Client: The target is a type III secretion protein from Paracoccus: MMTSAVPADQTDDLHLLMATAILCGQRGVEAHLLPVFDSWALAYPRDALAGIGRGLYLLGQGDAESAFQTIRHAAENSLTRADQARDVLESLAADLPQYAG

My starting antibody Fv, numbered sequentially along each chain, is: VH: DVQLQESGPSLVKPSQTLSLTCSVTGDLNKAYVLSWIRKFPGNRLEYMGFVLLSLFPEYNPSLKSRISITRDTSKNQYYLDLNSVTTEDTATYYCANGNLAYWGQGTLVTVSA VL: DIVLTQSPATLSVTPGNSVSLSCRASQSVGNYLHWYQQKSHESPRLLIKYASTLVSGIPSRFSGSGSGTDFTLSINSVETEDFGMYFCQQDYDFLTTFGGGTKLEIK

In silico complex, binder last:
């Protein structure tokens, strides 16, 4: 398990954080990463980062229904990164149309 | 269970792009994360990278400038492109799911003039 | 990169005897160490996950132990279908790496 990934708004650091969330989900590991998203959501409740990350974690676990719900919530309720959450949601809807509704 | 199968050319010339396809059938939710791995002559295995469906590709830093992993949403197929190949890229290429529990059969690609 | 060193490179054994294969990591990987078998002309097959958890469908003669940097795959009473290559793999960080393999062959 990756030891720590401090959330960042740099493109490469954000991608690594999201990659870690995906892999933790795939492996079924309740990662140290989920508390990082929780802390981020407390500090920045109108930022979609945590919602996107948790949604990707859920996709790694194969739980598309919960992932769509989580990311949609972030897209609808955030002031920052809402467009990124929407872009992710649109891509997922194309990949998995059965969960788009 | 999920089934994975690689396909593509068995011979590629140096400086060209190596392009392979991974077809996924069965329990697709077990392979939302799709990885590529290669095995060199002499049995050394190298993890190349992954993608989550059509999103968030992540690559081995040693390949980052030359590699692309993508997905076709309409065909449930994943693609590996490796640019500017040399004879050192000769290997058997595998696709696998994210936790490497399910692997394709592998396809040997020879890079030769 | 986290380097995994497997020893011995080749292990010759008479069927019915037991063997142990070693994997040593260049830094701690906790229990994020997995073992694969690969026979000629086949893809790798996951045997052991998280150092010691036997994968469903794998015979109970296979077992794994260790944590941190030192890991062992044990095969109790080797059968003829067990001959082939064995690899350890770590996924402690995002960049998965593999050991160089141990070839298990008939003595």
């Amino acid at each position: 398990m990756m030891t720590s990934a401090v959330p960042a708004d740099q493109t490469d650091d954000l991608h690594l954080l999201m990659a870690t969330a995906i892999l933790c989900g795939q492996r079924g590991v309740e990662a140290h990463l989920l508390p990082v998203f929780d802390s981020w959501a407390l500090a920045y409740p109108r930022d979609a980062l945590a919602g996107i990350g948790r949604g990707l974690y859920l996709l790694g676990q194969g739980d598309a229904e919960s992932a769509f719900q989580t990311i949609r919530h972030a897209a609808e309720n955030s002031l920052t990164r809402a467009d990124q959450a929407r872009d992710v949601l649109e891509s997922l809807a194309a990949d998995l149309p059965q969960y788009a509704g | 269970d999920v089934q994975l199968q690689e396909s593509g050319p068995s011979l590629v010339k140096p400086s060209q792009t190596l392009s392979l396809t991974c077809s996924v059938t069965g329990d697709l939710n077990k392979a939302y994360v799709l990885s590529w791995i290669r095995k060199f002559p002499g049995n050394r295995l190298e993890y190349m990278g992954f993608v989550l469906l059509s999103l968030f590709p992540e690559y081995n830093p040693s390949l980052k400038s030359r590699i692309s992993i993508t997905r076709d949403t309409s065909k449930n197929q994943y693609y590996l492109d490796l640019n500017s190949v040399t004879t050192e890229d000769t290997a058997t290429y595998y696709c696998a799911n994210g936790n490497l529990a399910y692997w394709g059969q592998g396809t040997l690609v020879t890079v030769s003039a | 990169d986290i380097v995994l060193t497997q020893s011995p490179a080749t292990l010759s054994v008479t069927p019915g005897n037991s063997v142990s294969l070693s994997c040593r990591a260049s830094q701690s990987v906790g229990n994020y160490l997995h073992w694969y078998q690969q026979k000629s002309h086949e893809s790798p097959r996951l045997l052991i996950k998280y150092a010691s958890t036997l994968v469903s469908g794998i015979p109970s003669r296979f077992s794994g132990s260790g944590s941190g940097t030192d890991f062992t795959l044990s095969i109790n009473s080797v059968e003829t279908e067990d001959f082939g290559m064995y690899f350890c793999q770590q996924d402690y960080d995002f960049l998965t790496t593999f050991g160089g393999g141990t070839k298990l062959e008939i003595k």

Consultant: All the structures and outcomes here are computed, and none is measured at the bench.

Client: Should VH G98F go into the affinity-maturation round?

Consultant: No, it is predicted to undermine binding severely. VH Gly98 in CDR-H3 only grazes target Gln26, and with phenylalanine the complex cannot be modelled reliably. There may be no room for a ring, or the loop may need glycine's flexibility.

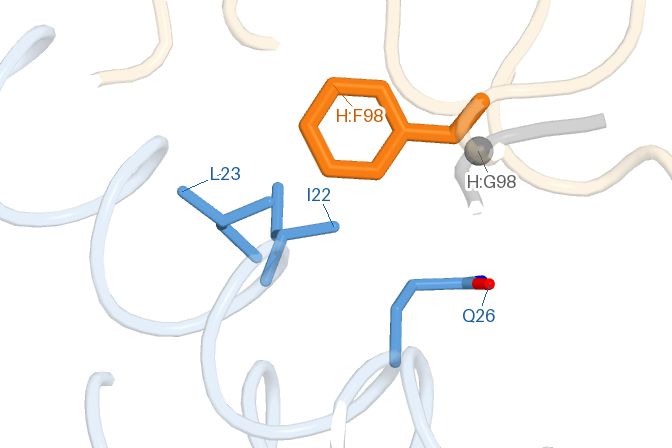
VH G98F near target Ile22, Leu23 and Gln26, with the old side chain gray, the new one orange and target residues blue. Each close-up shows one of several predicted models, with close polar atoms joined by dashes; a bond that most other predictions lack is treated as absent in the text.

Client: Would ordering VH Y32L give me a better binder than I have now?

Consultant: No, a worse binder is expected. VH Tyr32 in CDR-H1 lies against target Leu59, Gly62, Ala64 and Leu96. Leucine loses the Ala64 contact, although VH Asn29 gains a hydrogen bond to target Tyr99. The broad aromatic ring probably covers this nonpolar patch better.

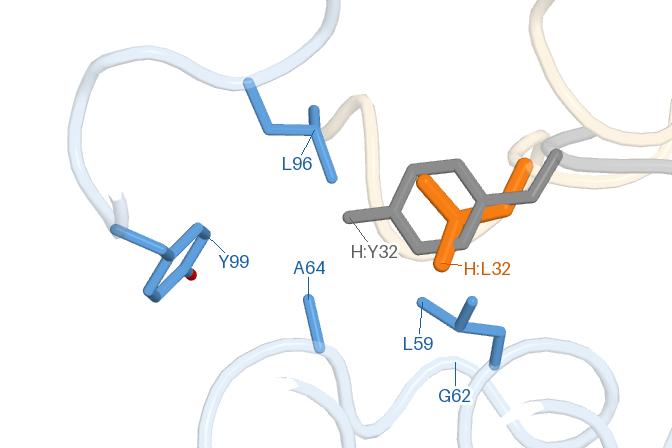
VH Y32L with target Leu59, Gly62, Ala64, Leu96 and Tyr99.

Client: Can you tell me whether VH V33I with VL V55E improves affinity?

Consultant: No, predicted affinity drops. At VH position 33 in CDR-H1, isoleucine touches target Ile22 and Gln26 just as valine does. VL position 55 in CDR-L2 has no lasting target contact before or after. The contacts neither explain the drop nor show which change causes it.

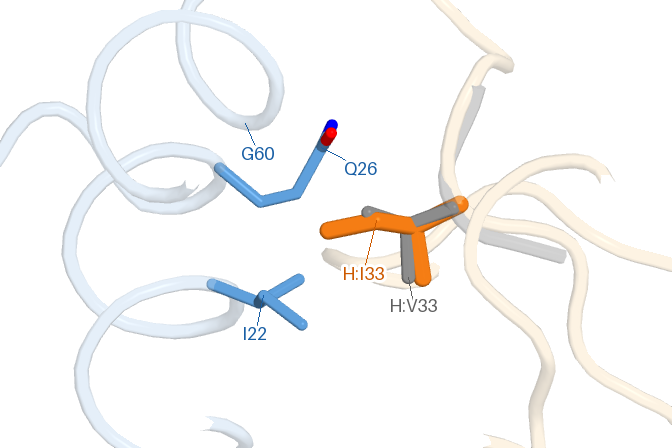
VH V33I with target Ile22, Gln26 and Gly60.

Client: What does VH F56M do to binding?

Consultant: It strengthens predicted binding. VH Phe56 in CDR-H2 rests against target Met18, Ile22, Leu56 and Val88. Methionine keeps Met18 and Ile22, gives up the others and reaches target His15. Its flexible, nonpolar chain may follow this surface more comfortably than a rigid ring. This becomes the best design so far, and we build on it.

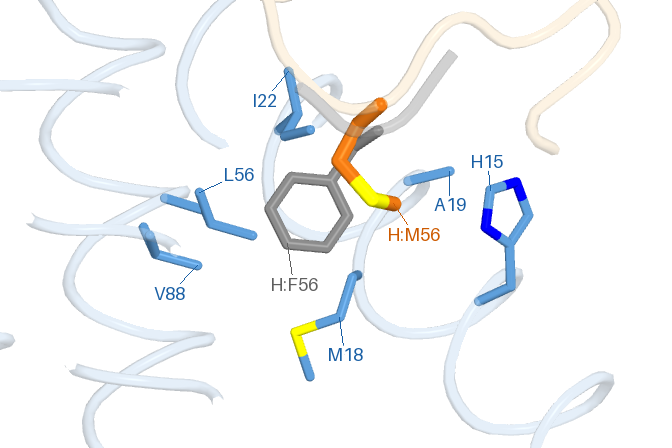
VH F56M with target His15, Met18, Ile22, Leu56 and Val88.

Client: Should VH V33I with VL Y50R go into the maturation round?

Consultant: No, the pair is expected to undermine binding badly. VH Ile33 adds target Leu23 to valine's contacts. In CDR-L2, VL Tyr50 hydrogen-bonds to the backbone of target Arg27 and leans on Val29; arginine keeps that bond and adds one to the Gly28 backbone, but loses Val29. Elsewhere, VH Leu55 leaves target Leu92. A positive charge beside target Arg27 could be unfavorable, but this step does not separate the two changes.

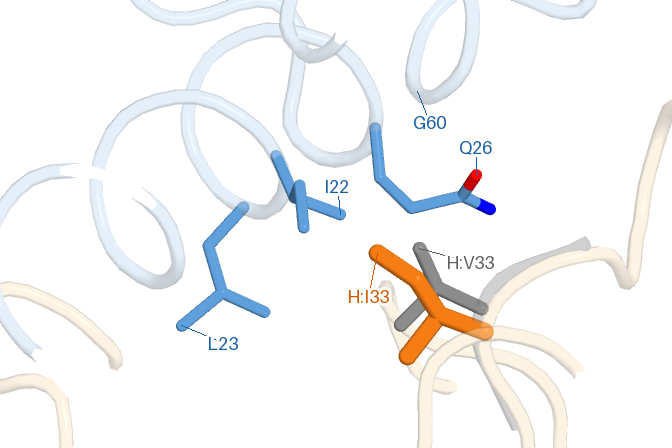
VH V33I with target Ile22, Leu23, Gln26 and Gly60.

Client: Would ordering VH E58Y give me a better binder?

Consultant: No, the prediction is a much worse one. VH Glu58 in CDR-H2 hydrogen-bonds to target His15 and sits against both it and Ala19. Tyrosine gives these up and touches target Gln10 instead. A carboxylate is a good partner for histidine, and the bulky, neutral ring apparently cannot stand in for it.

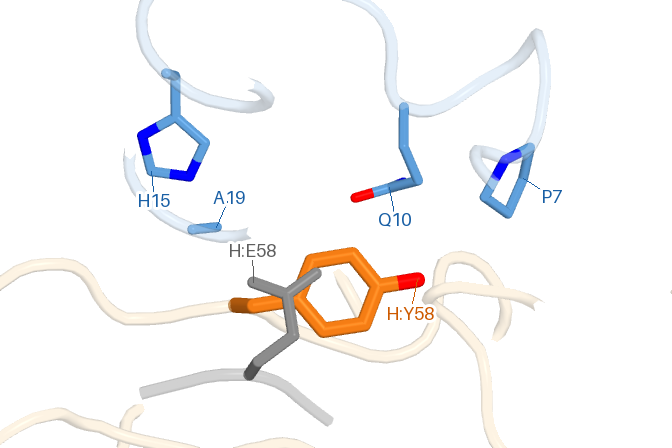
VH E58Y with target Pro7, Gln10, His15 and Ala19.

Client: Does VH K30R improve affinity for the target?

Consultant: No, computed affinity is about steady. VH Lys30 in CDR-H1 only brushes target Gln26, and arginine makes no persistent contact. Exchanging one positive side chain for another at the rim plausibly matters little. The best design so far keeps lysine.

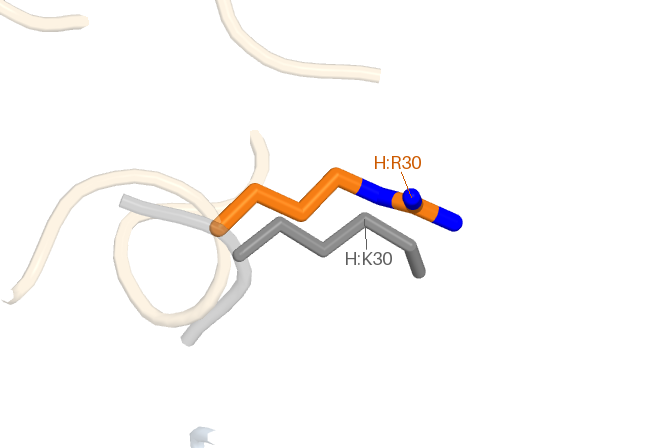
VH K30R, with no target residue close enough to be drawn.

Client: What does VH S54H with VL F94M do to binding?

Consultant: It greatly weakens modelled binding. VH Ser54 in CDR-H2 hydrogen-bonds to target Asp95 through both backbone and side chain. Histidine keeps those bonds and presses against target Ser91 and Asp95. In CDR-L3, VL Met94 retains phenylalanine's contact with target Leu16 and adds Ala19 and Leu23. VH Leu55 loses target Leu92, but the contacts hardly account for so large a decline.

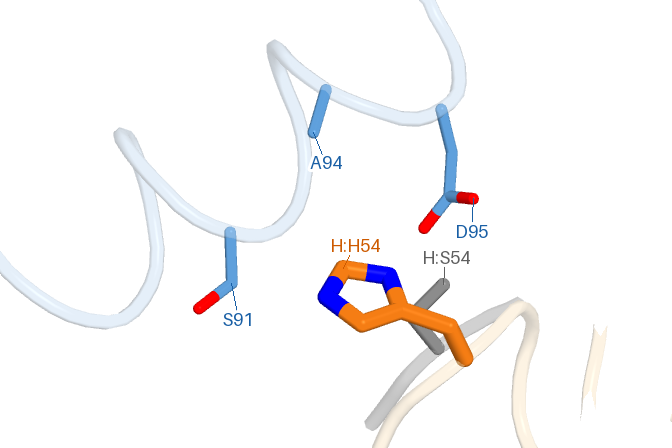
VH S54H with target Ser91, Ala94 and Asp95.

Client: Should VH Y32L go into the round now that VH Met56 is in place?

Consultant: No, it is predicted to undermine binding sharply. The contacts of VH Tyr32 with target Leu59, Gly62, Ala64 and Leu96 give way to a complex too uncertain to interpret. Leucine falls short in both backgrounds, which suggests that the ring helps anchor the antibody.

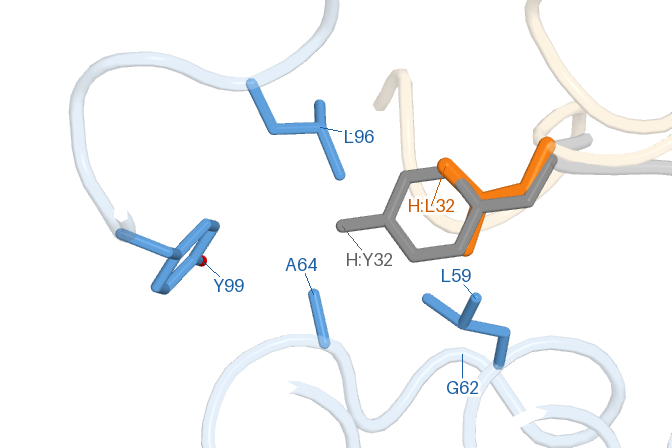
VH Y32L with target Leu59, Gly62, Ala64, Leu96 and Tyr99.

Client: Would ordering VH Y32N get me a better binder?

Consultant: No, expect a far worse one. Asparagine touches target Leu59 and hydrogen-bonds to its backbone, but lacks tyrosine's reach to Gly62, Ala64 and Leu96. VH Asn99 also loses target Gln26. A small polar group seems a poor exchange for covering the whole patch.

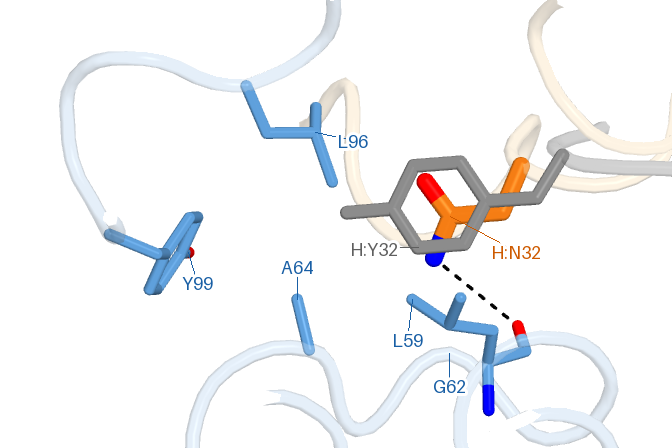
VH Y32N with target Leu59, Gly62, Ala64, Leu96 and Tyr99.

Client: Can you tell me whether VH L52I improves affinity?

Consultant: No, predicted affinity drops steeply. VH Leu52 in CDR-H2 spans target Ile22 and Leu59, whereas isoleucine meets Ala19 and Ile22. The antibody shifts, and VH Tyr32 loses target Gly62 and Ala64. Branching closer to the backbone may force an arrangement that seats that tyrosine less well.

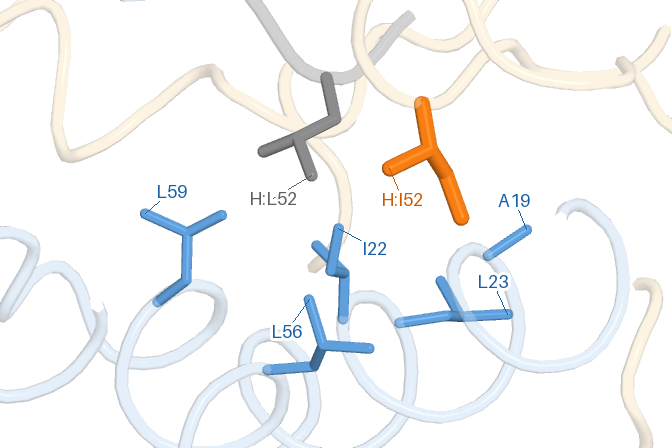
VH L52I with target Ala19, Ile22, Leu23, Leu56 and Leu59.

Client: What does VH V33H do to binding?

Consultant: It weakens predicted binding by a wide margin. VH Val33 lies against target Ile22 and Gln26, while histidine moves to Arg27 and Gly60 and hydrogen-bonds to their backbones. As the antibody repositions, VH Phe50 loses target Leu23 and VH Leu52 loses target Ile22. The new polar contacts apparently do not repay the disturbed nonpolar packing.

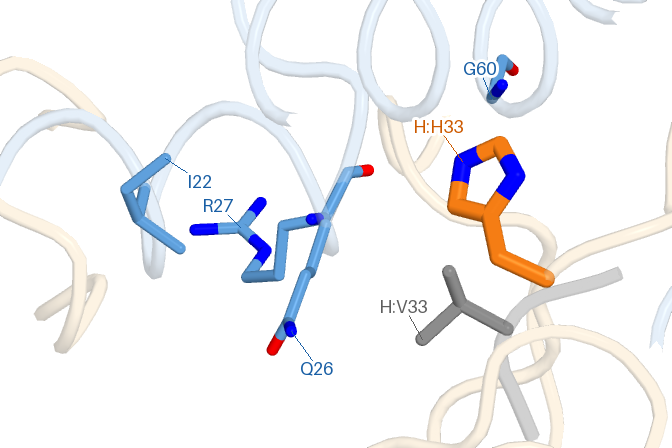
VH V33H with target Ile22, Gln26, Arg27 and Gly60.

Client: Should VH L53T with VH G98L go into the maturation round?

Consultant: No, together they are expected to damage binding severely. VH Leu53 in CDR-H2 normally rests on target Asp95 and Leu96, with VH Gly98 just reaching target Gln26. The variant has no dependable placement on the target. That echoes VH G98F and hints that bulk at position 98 is a problem, though the threonine may contribute.

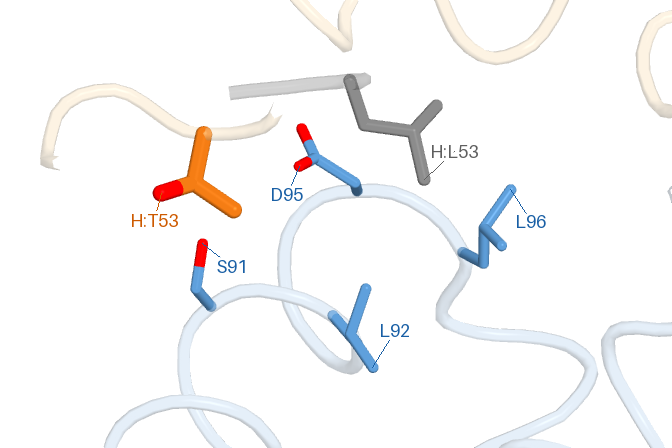
VH L53T laid onto the earlier design's pose, with target Ser91, Leu92, Asp95 and Leu96.

Client: Would ordering VH L53N with VH E58Y give me a better binder?

Consultant: No, a much worse binder is predicted. The changes replace the leucine touching target Asp95 and Leu96 and the glutamate bonded to target His15, and no trustworthy complex emerges. VH E58Y is already very costly alone, so the asparagine's share is unknown.

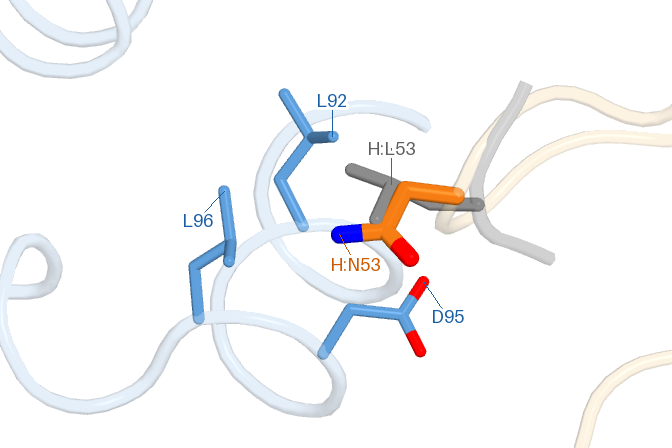
VH L53N laid onto the earlier design's pose, with target Leu92, Asp95 and Leu96.

Client: Does VH S54H alone improve affinity?

Consultant: No, computed affinity drops. Histidine again preserves serine's hydrogen bonds to target Asp95 and adds packing against Ser91 and Asp95. No lost contact explains this, though compact serine may simply fit better against the helix. The decline is smaller than with VL F94M included, suggesting that the methionine adds harm in that pairing.

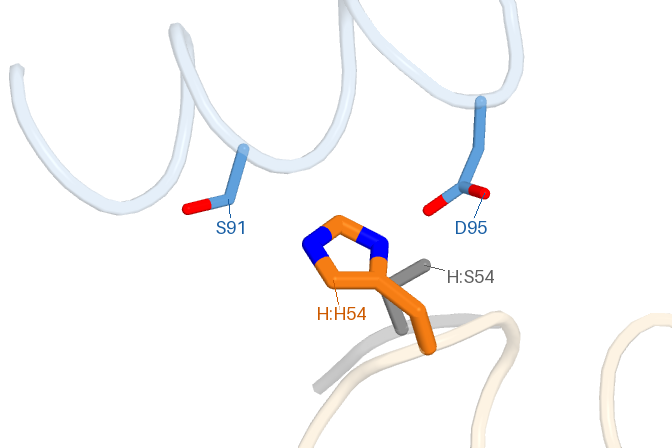
VH S54H with target Ser91 and Asp95.

Client: What does VH L52N do to binding?

Consultant: It strengthens modelled binding. Asparagine trades leucine's contacts with target Ile22 and Leu59 for a hydrogen bond to the backbone of target Gln26. The antibody shifts, bringing VH Val33 and framework VH Tyr47 against target Arg27, while VH Phe50 leaves target Leu23 and gains Gln26. Isoleucine also moves the antibody, so the benefit probably lies in this particular arrangement, supported by the amide's hydrogen bond. The best design so far now carries VH F56M and L52N.

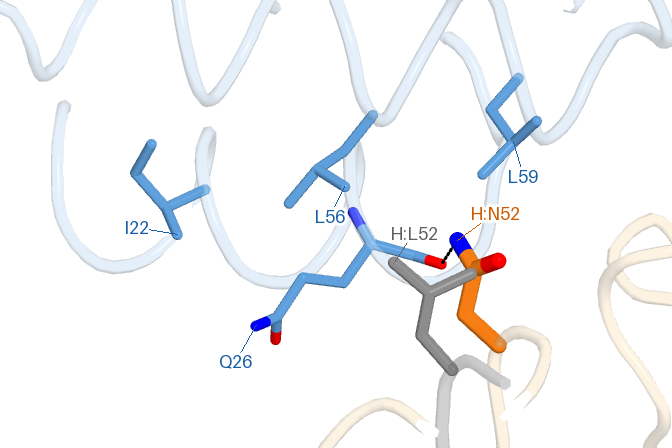
VH L52N with target Ile22, Gln26, Leu56 and Leu59.

Client: Should VH N99Q with VL Y92R go into the round?

Consultant: Yes, the pair is predicted to boost binding. VH Asn99 in CDR-H3 only skims target Arg27 and Val29, while glutamine, one carbon longer, hydrogen-bonds to the backbones of target Gly28 and Gly60. In CDR-L3, VL Tyr92 rests on target His32, whereas arginine merely grazes Ala31. VL Phe94 also gains target Cys24. Glutamine's reach is a plausible explanation, but neither change is tested alone. Both are carried forward.

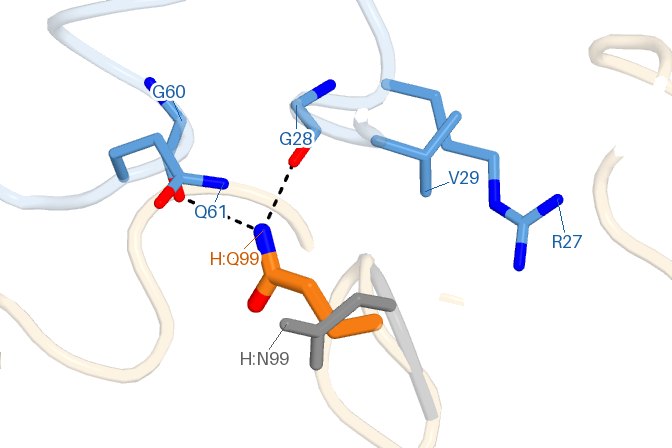
VH N99Q with target Arg27, Gly28, Val29, Gly60 and Gln61.

Client: Which design comes out best overall?

Consultant: The one with VH L52N, F56M and N99Q plus VL Y92R. Its interface is modelled with confidence, and it is predicted to bind far better than the starting antibody.

Its sequence is: VH: DVQLQESGPSLVKPSQTLSLTCSVTGDLNKAYVLSWIRKFPGNRLEYMGFVNLSLMPEYNPSLKSRISITRDTSKNQYYLDLNSVTTEDTATYYCANGQLAYWGQGTLVTVSA VL: DIVLTQSPATLSVTPGNSVSLSCRASQSVGNYLHWYQQKSHESPRLLIKYASTLVSGIPSRFSGSGSGTDFTLSINSVETEDFGMYFCQQDRDFLTTFGGGTKLEIK

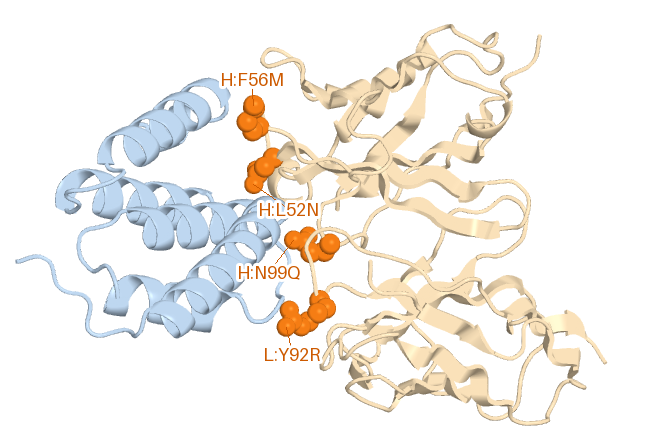
The whole final complex, with the target pale blue, the binder pale orange and the side chains that differ from the start as orange spheres.

Client: What does this target want from a binder?

Consultant: The predictions favor aromatic VH Tyr32 over target Leu59, Gly62, Ala64 and Leu96, with nonpolar VH Leu53 alongside and VH Leu55 on target Leu92. Target Asp95 takes hydrogen bonds from small VH Ser54 and a salt bridge from VH Arg71. Target Arg27 is surrounded by VH Val33, Tyr47 and Phe50 and VL Thr96, paired with acidic VL Asp91, and bonded to the backbones of VH Gly98 and VL Phe94. VL Tyr32 and Tyr50 cover the neighboring target loop at Glu30.

They also favor amides that reach the target's backbone: asparagine at VH 52 and, together with VL Arg92, glutamine at VH 99. Flexible methionine is preferred to phenylalanine at VH 56 when introduced, though it is not among the final interface contacts.

They disfavor bulk at VH 98, leucine or asparagine at VH 32, histidine at VH 33 or 54, isoleucine at VH 52 and tyrosine at VH 58, all judged before VH L52N shifts the antibody. Extra contacts alone are a poor guide, since several changes add them and still lower predicted affinity.